Scientist: How does this 63-residue minibinder sit on its target, a uroporphyrin-III C-methyltransferase protein from Gammaproteobacteria?

Target: MDTDMRVLLVDRHSARLSTLRAVIEQAGFEVVDVLDEDADLYAAVDRHAPDAIVVGAESPSRDVLEDLATFGERYPKPLLMLSSKDDRRLMAQASEAGISAYVMEGLSPALVRSLVDVAMRQYQQMESLKRELAETRETLADRQVVNRAKCLLMERSAISEKQAYTRLRKTAMDRGLPLPEIARQLMVHAANE

Starting design: MMSEEEVIRELARLSHRLAEAYLRGDREEFEKTEEEFERLAKENPEVAQQARFLMARLEALMR

Predicted structure:
């Protein structure tokens, strides 16, 4: 094993923590701490710097999933859920909360290990794709509004595209605002006229 | 014969290709890859739960 993966375990039902710990240890992971729902998850992550966080959940509430989503946004570590249920709605909710793997209780230790390993590798790839998608959508919207503003100036002022663009750029420089913002302001004023 | 572990790795790789095809707007690659994903999942019902989870992750990305 070139890596000893260090795992933080969390379960709202403290009675299940020994069972959850056993499953994770049998899969070959090091358990650095075991927390119930009342513990300060952020402090434990800061102290132990785990590679992944495993949450045991038999039937997590919406509040629990929202807390995990908020945590995942702040701490870029894979979140894994271990559940006794094959529940399609719960899986969809866990996925939207940013859970990297949903693992059924009772799977063999080798399969649990494989699921965690896949989740770790895929975590970074998916985060990168999400950032690229968000940047693509934002960039496209900016280009569209600038293009609309250029067309408006060309039509109303009987000028070339190059002249319209130069005017938009000069206005953006004069006002200290980004070009798309000037274009948006122009489109709003034109709609009111 | 692929082990469950190998099937899960392949499903994960296919889901990543789906995300890439979606980002590029490559409808043909997306549909082809989706068919491969569904076929592999059907052939390996023991990992159906994990296949469902991977698709849920992709759907969340596409929103």
């Amino acid at each position: 094993m070139d890596t000893d993966m260090r795992v933080l375990l969390v379960d709202r039902h403290s009675a299940r923590l020994s069972t959850l710990r056993a499953v994770i240890e049998q899969a070959g992971f090091e358990v650095v701490d075991v927390l119930d729902e009342d513990a300060d998850l952020y402090a434990a992550v800061d102290r132990h710097a785990p590679d992944a966080i495993v949450v045991g959940a038999e039937s997590p509430s919406r509040d629990v999933l929202e807390d995990l989503a908020t945590f995942g946004e702040r701490y870029p570590k894979p979140l894994l859920m271990l559940s006794s249920k094959d529940d399609r709605r719960l899986m969809a909710q866990a996925s939207e909360a940013g859970i990297s793997a949903y693992v059924m209780e009772g799977l063999s230790p080798a399969l649990v290990r494989s699921l965690v390993d896949v989740a770790m590798r895929q975590y970074q790839q998916m985060e990168s794709l999400k950032r690229e998608l968000a940047e693509t959508r934002e960039t496209l919207a900016d280009r569209q509004v600038v293009n609309r503003a250029k067309c408006l100036l060309m039509e109303r002022s009987a000028i070339s595209e190059k002249q319209a663009y130069t005017r938009l750029r000069k206005t953006a420089m004069d006002r200290g605002l980004p070009l798309p913002e000037i274009a948006r302001q122009l489109m709003v004023h034109a709609a009111n006229e | 014969m692929m082990s469950e572990e190998e099937v899960i790795r392949e499903l994960a790789r296919l889901s990543h290709r789906l995300a890439e095809a979606y980002l590029r707007g490559d409808r043909e690659e997306f549909e082809k890859t989706e068919e491969e994903f569904e076929r592999l999942a059907k052939e390996n019902p023991e990992v159906a739960q994990q296949a469902r989870f991977l698709m849920a992750r992709l759907e969340a990305l596409m929103r």

Colleague: It has no reliable placement. Every structure and binding outcome here is a prediction, with no experimental measurement behind it.

Scientist: Does E4K/L61R make the binder stick better?

Colleague: No, predicted binding gets worse. These mutations add positive charge to binder helices 1 and 3, but neither design docks convincingly, so contacts cannot explain the loss. The start stays as the baseline, which changes only when a variant beats it.

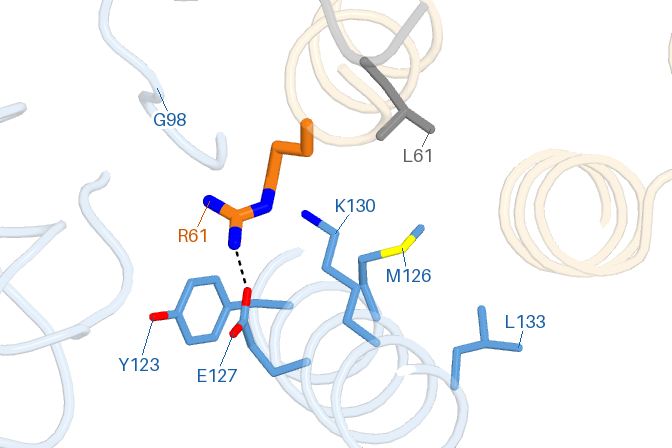
L61R, with the old side chain gray, the new one orange, and target residues including Met126, Glu127 and Lys130 blue. These views use one predicted model apiece and draw its polar contacts as dashes; only those that persist from model to model count as bonds in the text.

Scientist: What's R57K likely to do to binding?

Colleague: It is predicted to enhance it, and becomes the baseline. A definite pose emerges, with Lys57 in helix 3 resting against target Ser100 and hydrogen-bonding to its backbone and to target Gln122. The charge is unchanged, so lysine's smaller tip may simply fit better.

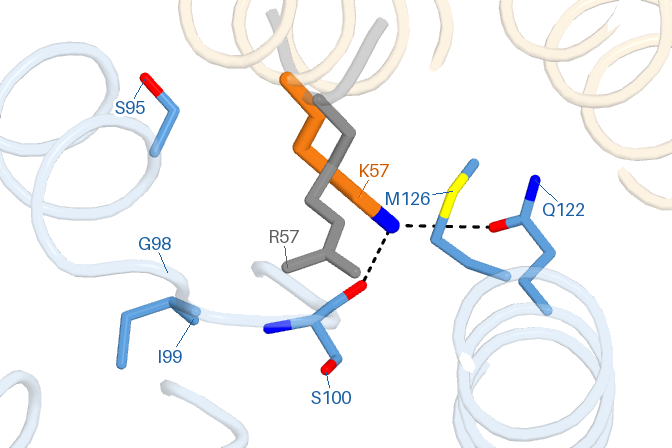
R57K with target Ile99, Ser100 and Gln122.

Scientist: Is A56I/A60Q tolerated without loss of affinity?

Colleague: No, modelled affinity falls. In helix 3, Ala56 grazes target Ser95, whereas Ile56 reaches target Arg88, Met91 and Ala92. Position 60 trades contact with target Glu96 for hydrogen bonds to target Ser95 and the Ala92 backbone. However, binder Lys57 exchanges both its hydrogen bonds for one to the target Ile99 backbone, and binder Arg24 loses its salt bridge to target Glu132. The added bulk may disturb the wider fit.

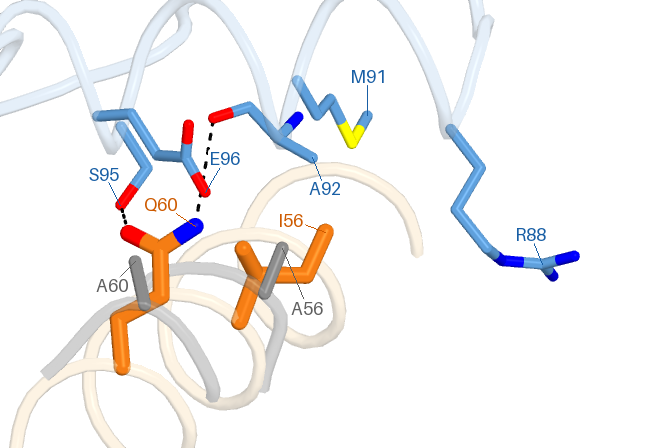
A56I/A60Q with target Arg88, Met91, Ala92 and Ser95.

Scientist: Can E5A be regarded as beneficial for engaging the target?

Colleague: No, it is computed to be detrimental. Glu5 in helix 1 lies against target Ser114, and with alanine the pose becomes uncertain. The shorter side chain perhaps leaves that end of the helix unsupported.

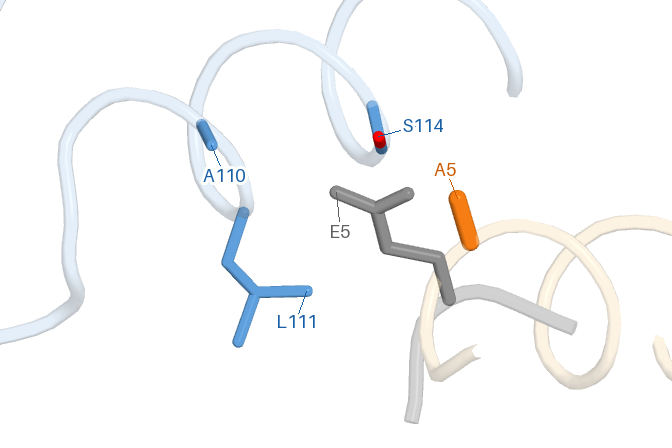
E5A with target Ala110, Leu111 and Ser114.

Scientist: Describe how R9Y/H16L binds compared with the baseline.

Colleague: It is expected to bind far more weakly, with no settled pose. In helix 1, replacing Arg9 removes a like charge near target Arg121, which ought to help, but His16 lies against target Gln125 and Met126. Leucine may suit that partly polar spot poorly, or tyrosine may not fit; their effects cannot be separated.

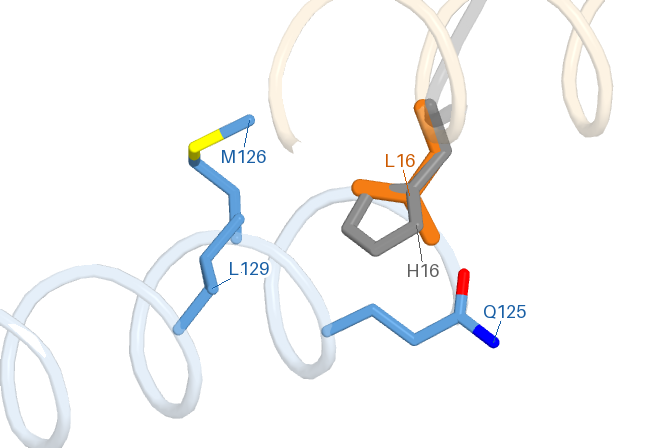
H16L laid onto the earlier design's pose, with target Gln125, Met126 and Leu129.

Scientist: Does E20A/L23M give a better grip?

Colleague: No, predicted binding worsens and the placement becomes unclear. In helix 1, Glu20 and Leu23 both touch target Leu129, and Leu23 also meets target Leu133. Shortening one side chain and making the other more flexible may loosen the cover over these leucines.

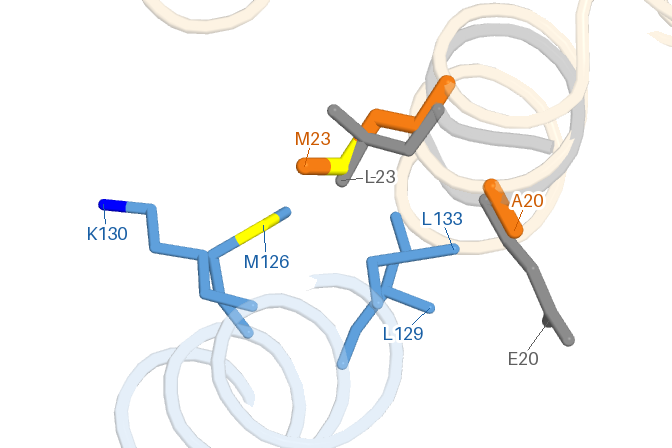
E20A/L23M with target Met126, Leu129 and Leu133.

Scientist: What's K57R/R63M likely to do?

Colleague: Diminish binding, by prediction, with no dependable pose left. It replaces binder Arg63, a tail residue touching target Glu96, and the lysine that bonds to target Ser100 and Gln122. The reversal at 57 is a plausible cause, since R57K helps on its own, though Met63 may contribute.

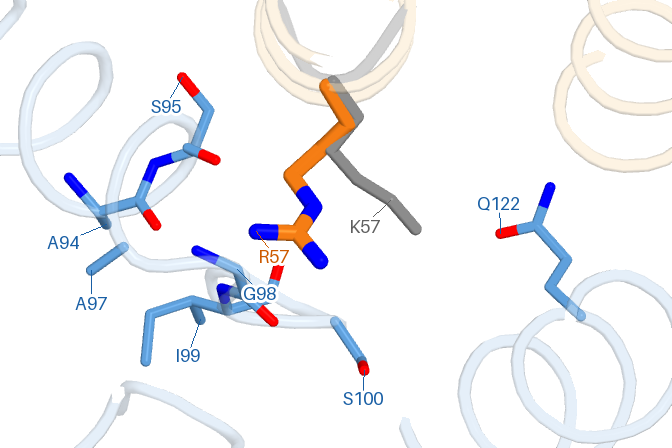
K57R laid onto the earlier design's pose, with target Ile99, Ser100 and Gln122.

Scientist: Is V47L tolerated?

Colleague: No, computed affinity drops. Val47 in helix 3 has no consistent target contact in this baseline, yet leucine leaves the docking unresolved. The contacts don't explain why.

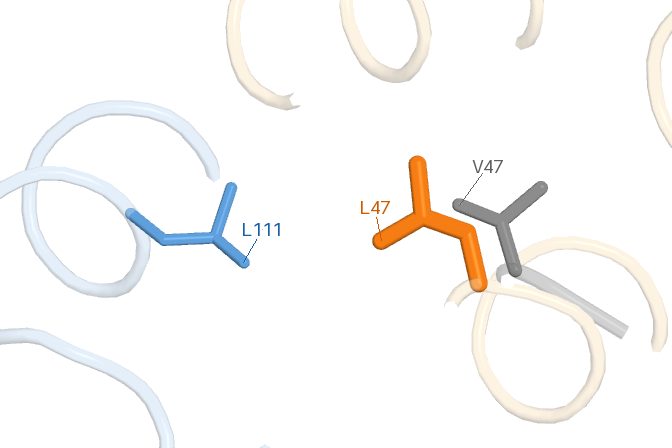
V47L with target Leu111.

Scientist: Can R24K/Q50F be considered beneficial?

Colleague: Yes, the predicted gain is large, and both mutations join the baseline. Gln50 in helix 3 touches target Leu115 and hydrogen-bonds to the target Tyr102 backbone. Phe50 instead covers target Val103, Leu115, Val118 and Ala119, and the pose shifts. In helix 1, Lys24 gives up arginine's contacts with target Glu132 and Leu133, while His16 gains hydrogen bonds to target Gln125. Burying a ring in that hydrophobic patch probably outweighs the losses, though neither mutation is assessed alone.

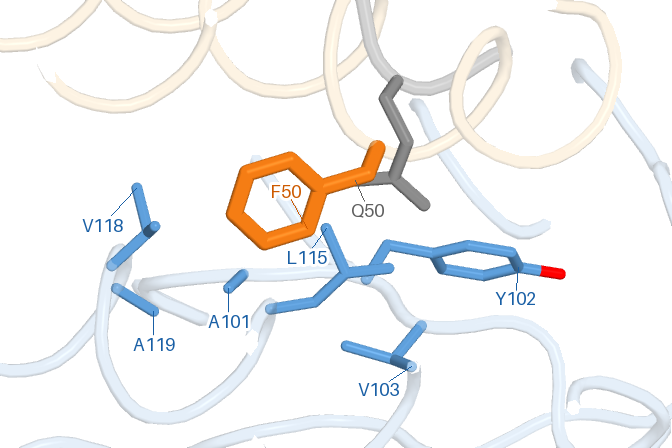
Q50F with target Val103, Leu115, Val118 and Ala119.

Scientist: How does Y22H compare with that baseline?

Colleague: Its modelled binding is weaker. Tyr22 in helix 1 leans on target Met126, whereas His22 meets target Leu129. The smaller, more polar ring may be a poorer partner for this nonpolar stretch.

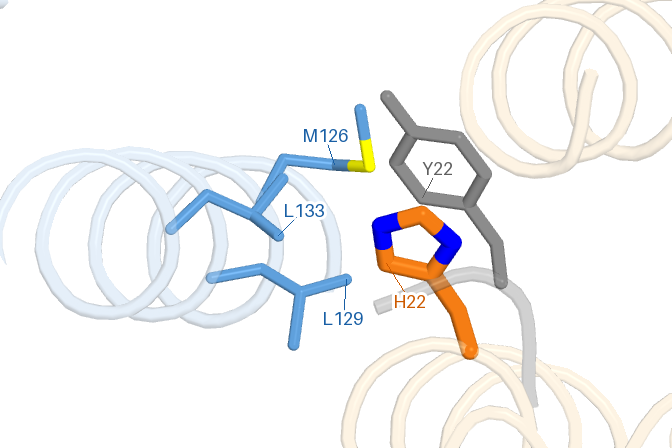
Y22H with target Met126, Leu129 and Leu133.

Scientist: Does L11R help the binder stick?

Colleague: No, predicted binding is far worse. Leu11 in helix 1 only brushes target Leu115; with arginine, the binder sits differently, skimming target Asp86, Val103 and Glu105. A long, charged side chain may be hard to accommodate beside the hydrophobic patch.

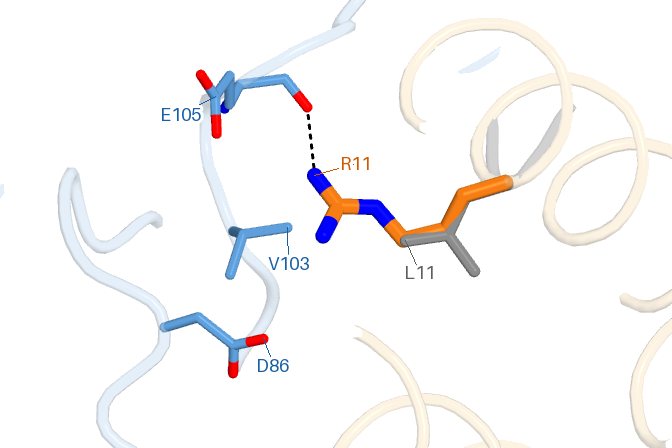
L11R, with the old binder laid onto the new pose, and target Asp86, Val103 and Glu105.

Scientist: What's the likely effect of E4D/A12I?

Colleague: Binding is expected to diminish. In helix 1, Asp4 keeps the contact with target Leu111, and Ile12 adds target Arg121 to alanine's contact with target Val118. But binder His16 loses its hydrogen bonds to target Gln125, and binder Tyr22 leaves target Met126. Isoleucine's bulk could be nudging the helix, although Asp4 may share the blame.

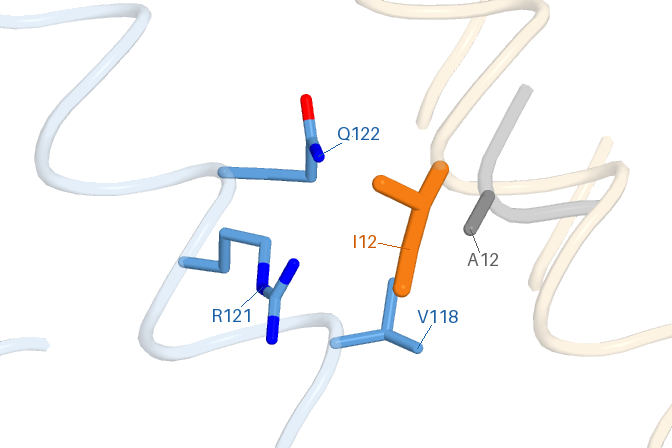
A12I with target Val118, Arg121 and Gln122.

Scientist: Is S15T/E20N tolerated without losing affinity?

Colleague: No, the computed loss is large. In helix 1, Thr15 still touches target Gln122 but lacks the hydrogen bond made by the Ser15 backbone, and Asn20 loses a faint contact with target Gln125. Binder His16 also loses packing against Gln125, and binder Tyr22 moves from target Met126 to Leu129. Both new residues favor helices less, and threonine's extra methyl may crowd a close fit.

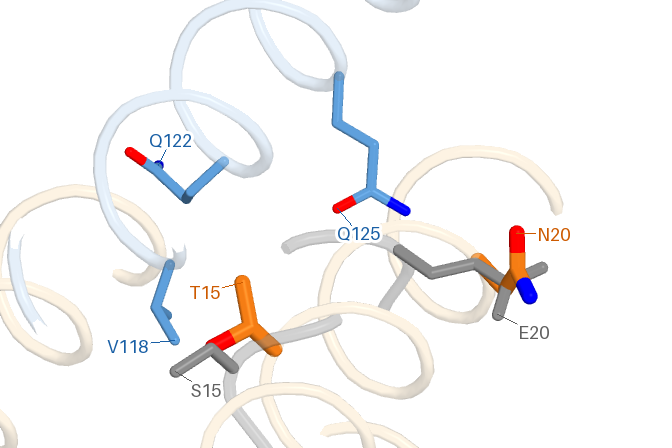
S15T/E20N with target Val118, Gln122 and Gln125.

Scientist: Is F50L/F53T beneficial for engagement?

Colleague: No, it is predicted to be highly detrimental, leaving no clear pose. In helix 3, Phe50 covers the patch around target Leu115, while Phe53 nestles among target Met91, Ala94, Ser95, Ile99, Ala101 and Tyr102. Smaller side chains presumably underfill one or both sites.

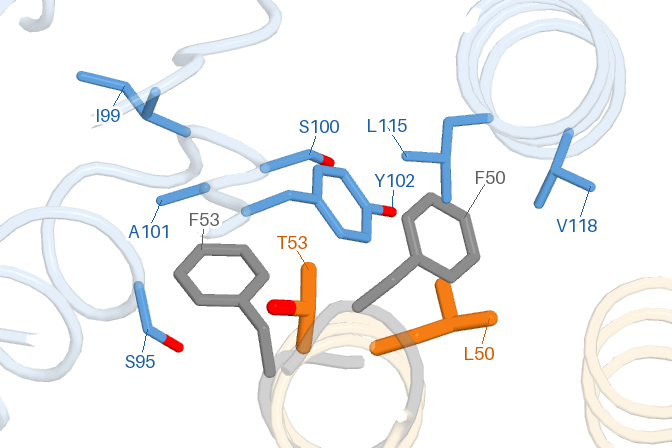
F50L/F53T with target Ile99, Tyr102, Leu115 and Val118.

Scientist: Describe how Q49T/F53Y binds relative to the baseline.

Colleague: It is modelled to bind more tightly, and both mutations are kept. In helix 3, Thr49 preserves glutamine's hydrogen bond to target Asp86 and contact with target Met104, and adds target Tyr102. Tyr53 retains the ring's packing and gains hydrogen bonds to the target backbone at Ala94, Ser95 and Ile99. Its hydroxyl seems to satisfy polar groups bordering a greasy pocket, though Thr49 may also help.

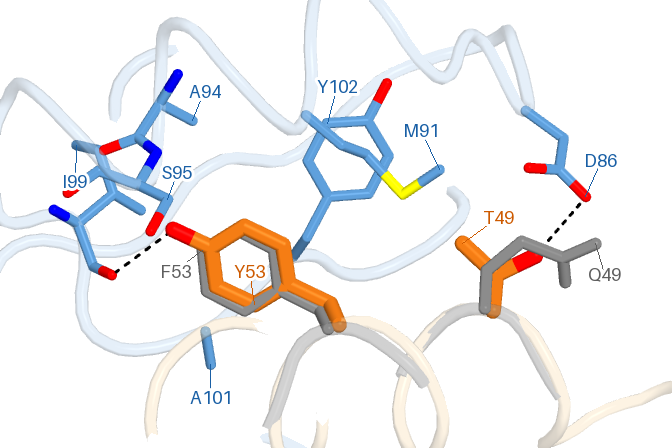
Q49T/F53Y with target Asp86, Ala94, Ser95, Ile99 and Tyr102.

Scientist: Does F50L alone improve binding?

Colleague: No, predicted binding is much worse, and the binder has no trustworthy placement. This isolates the Phe50 ring, which spans target Val103, Leu115, Val118 and Ala119. Leucine is hydrophobic too, so size and shape appear to matter here.

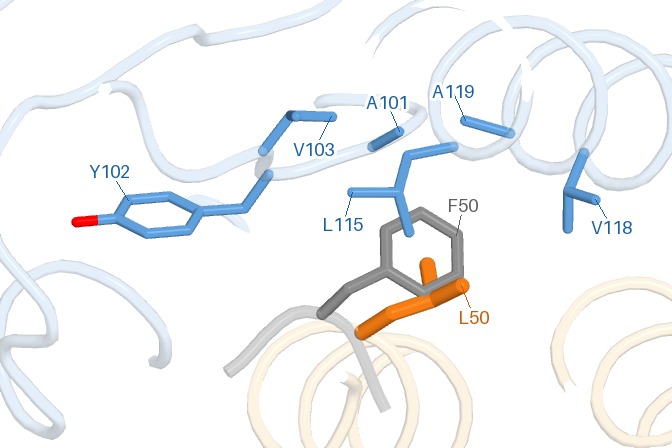
F50L with target Val103, Leu115, Val118 and Ala119.

Scientist: What's L54Y likely to do?

Colleague: It is expected to enhance binding, and is carried forward. Position 54 in helix 3 touches target Gln122 with either side chain. Binder Ser15 gains a hydrogen bond to that glutamine, binder Phe50 now touches it, and binder Leu23 reaches target Leu133. Binder Ile8 leaves target Leu111, and binder His16 loses its hydrogen bonds to target Gln125, so those bonds seem dispensable. The larger ring may settle both helices around Gln122.

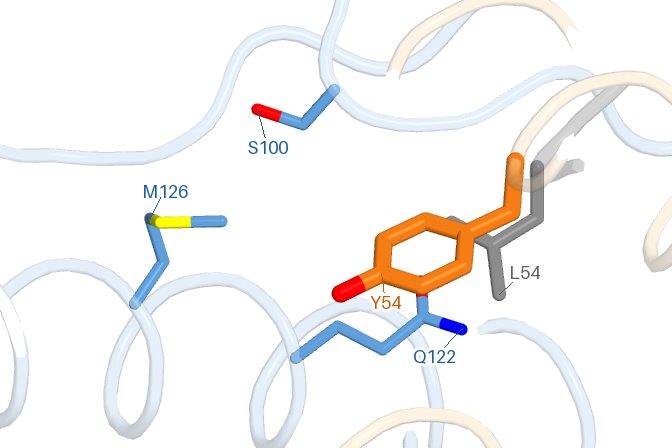
L54Y with target Ser100, Gln122 and Met126.

Scientist: Which design is best overall?

Colleague: The one carrying R24K/Q49T/Q50F/F53Y/L54Y/R57K, which has a confidently modelled interface and far better predicted binding than the start.

Its sequence: MMSEEEVIRELARLSHRLAEAYLKGDREEFEKTEEEFERLAKENPEVATFARYYMAKLEALMR

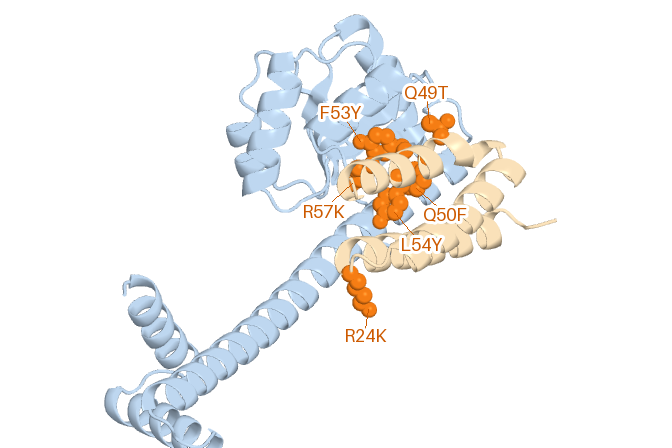
The final complex, with the target pale blue, the binder pale orange, and side chains that differ from the start as orange spheres.

Scientist: So what does this target want from a binder?

Colleague: The predictions favor an aromatic face on binder helix 3: phenylalanine at 50 for the hydrophobic patch around target Leu115, tyrosine at 53 to pack and bond to the target backbone at Ser95 and Ile99, and tyrosine at 54 against target Gln122. They also favor a hydrogen-bonding residue at 49 for target Asp86, and lysine over arginine at 57, although that lysine makes no steady contact in the final complex.

On helix 1, they favor a small serine at 15 beside target Gln122, with Tyr22 and Leu23 covering the nonpolar stretch of target Met126, Leu129 and Leu133. They argue against shrinking the binder's rings at 22 or 50, and against Ala5, Arg11 or Leu47. Extra bulk at 12, 15, 56 or 60 also looks unfavorable, though that evidence comes only from paired mutations.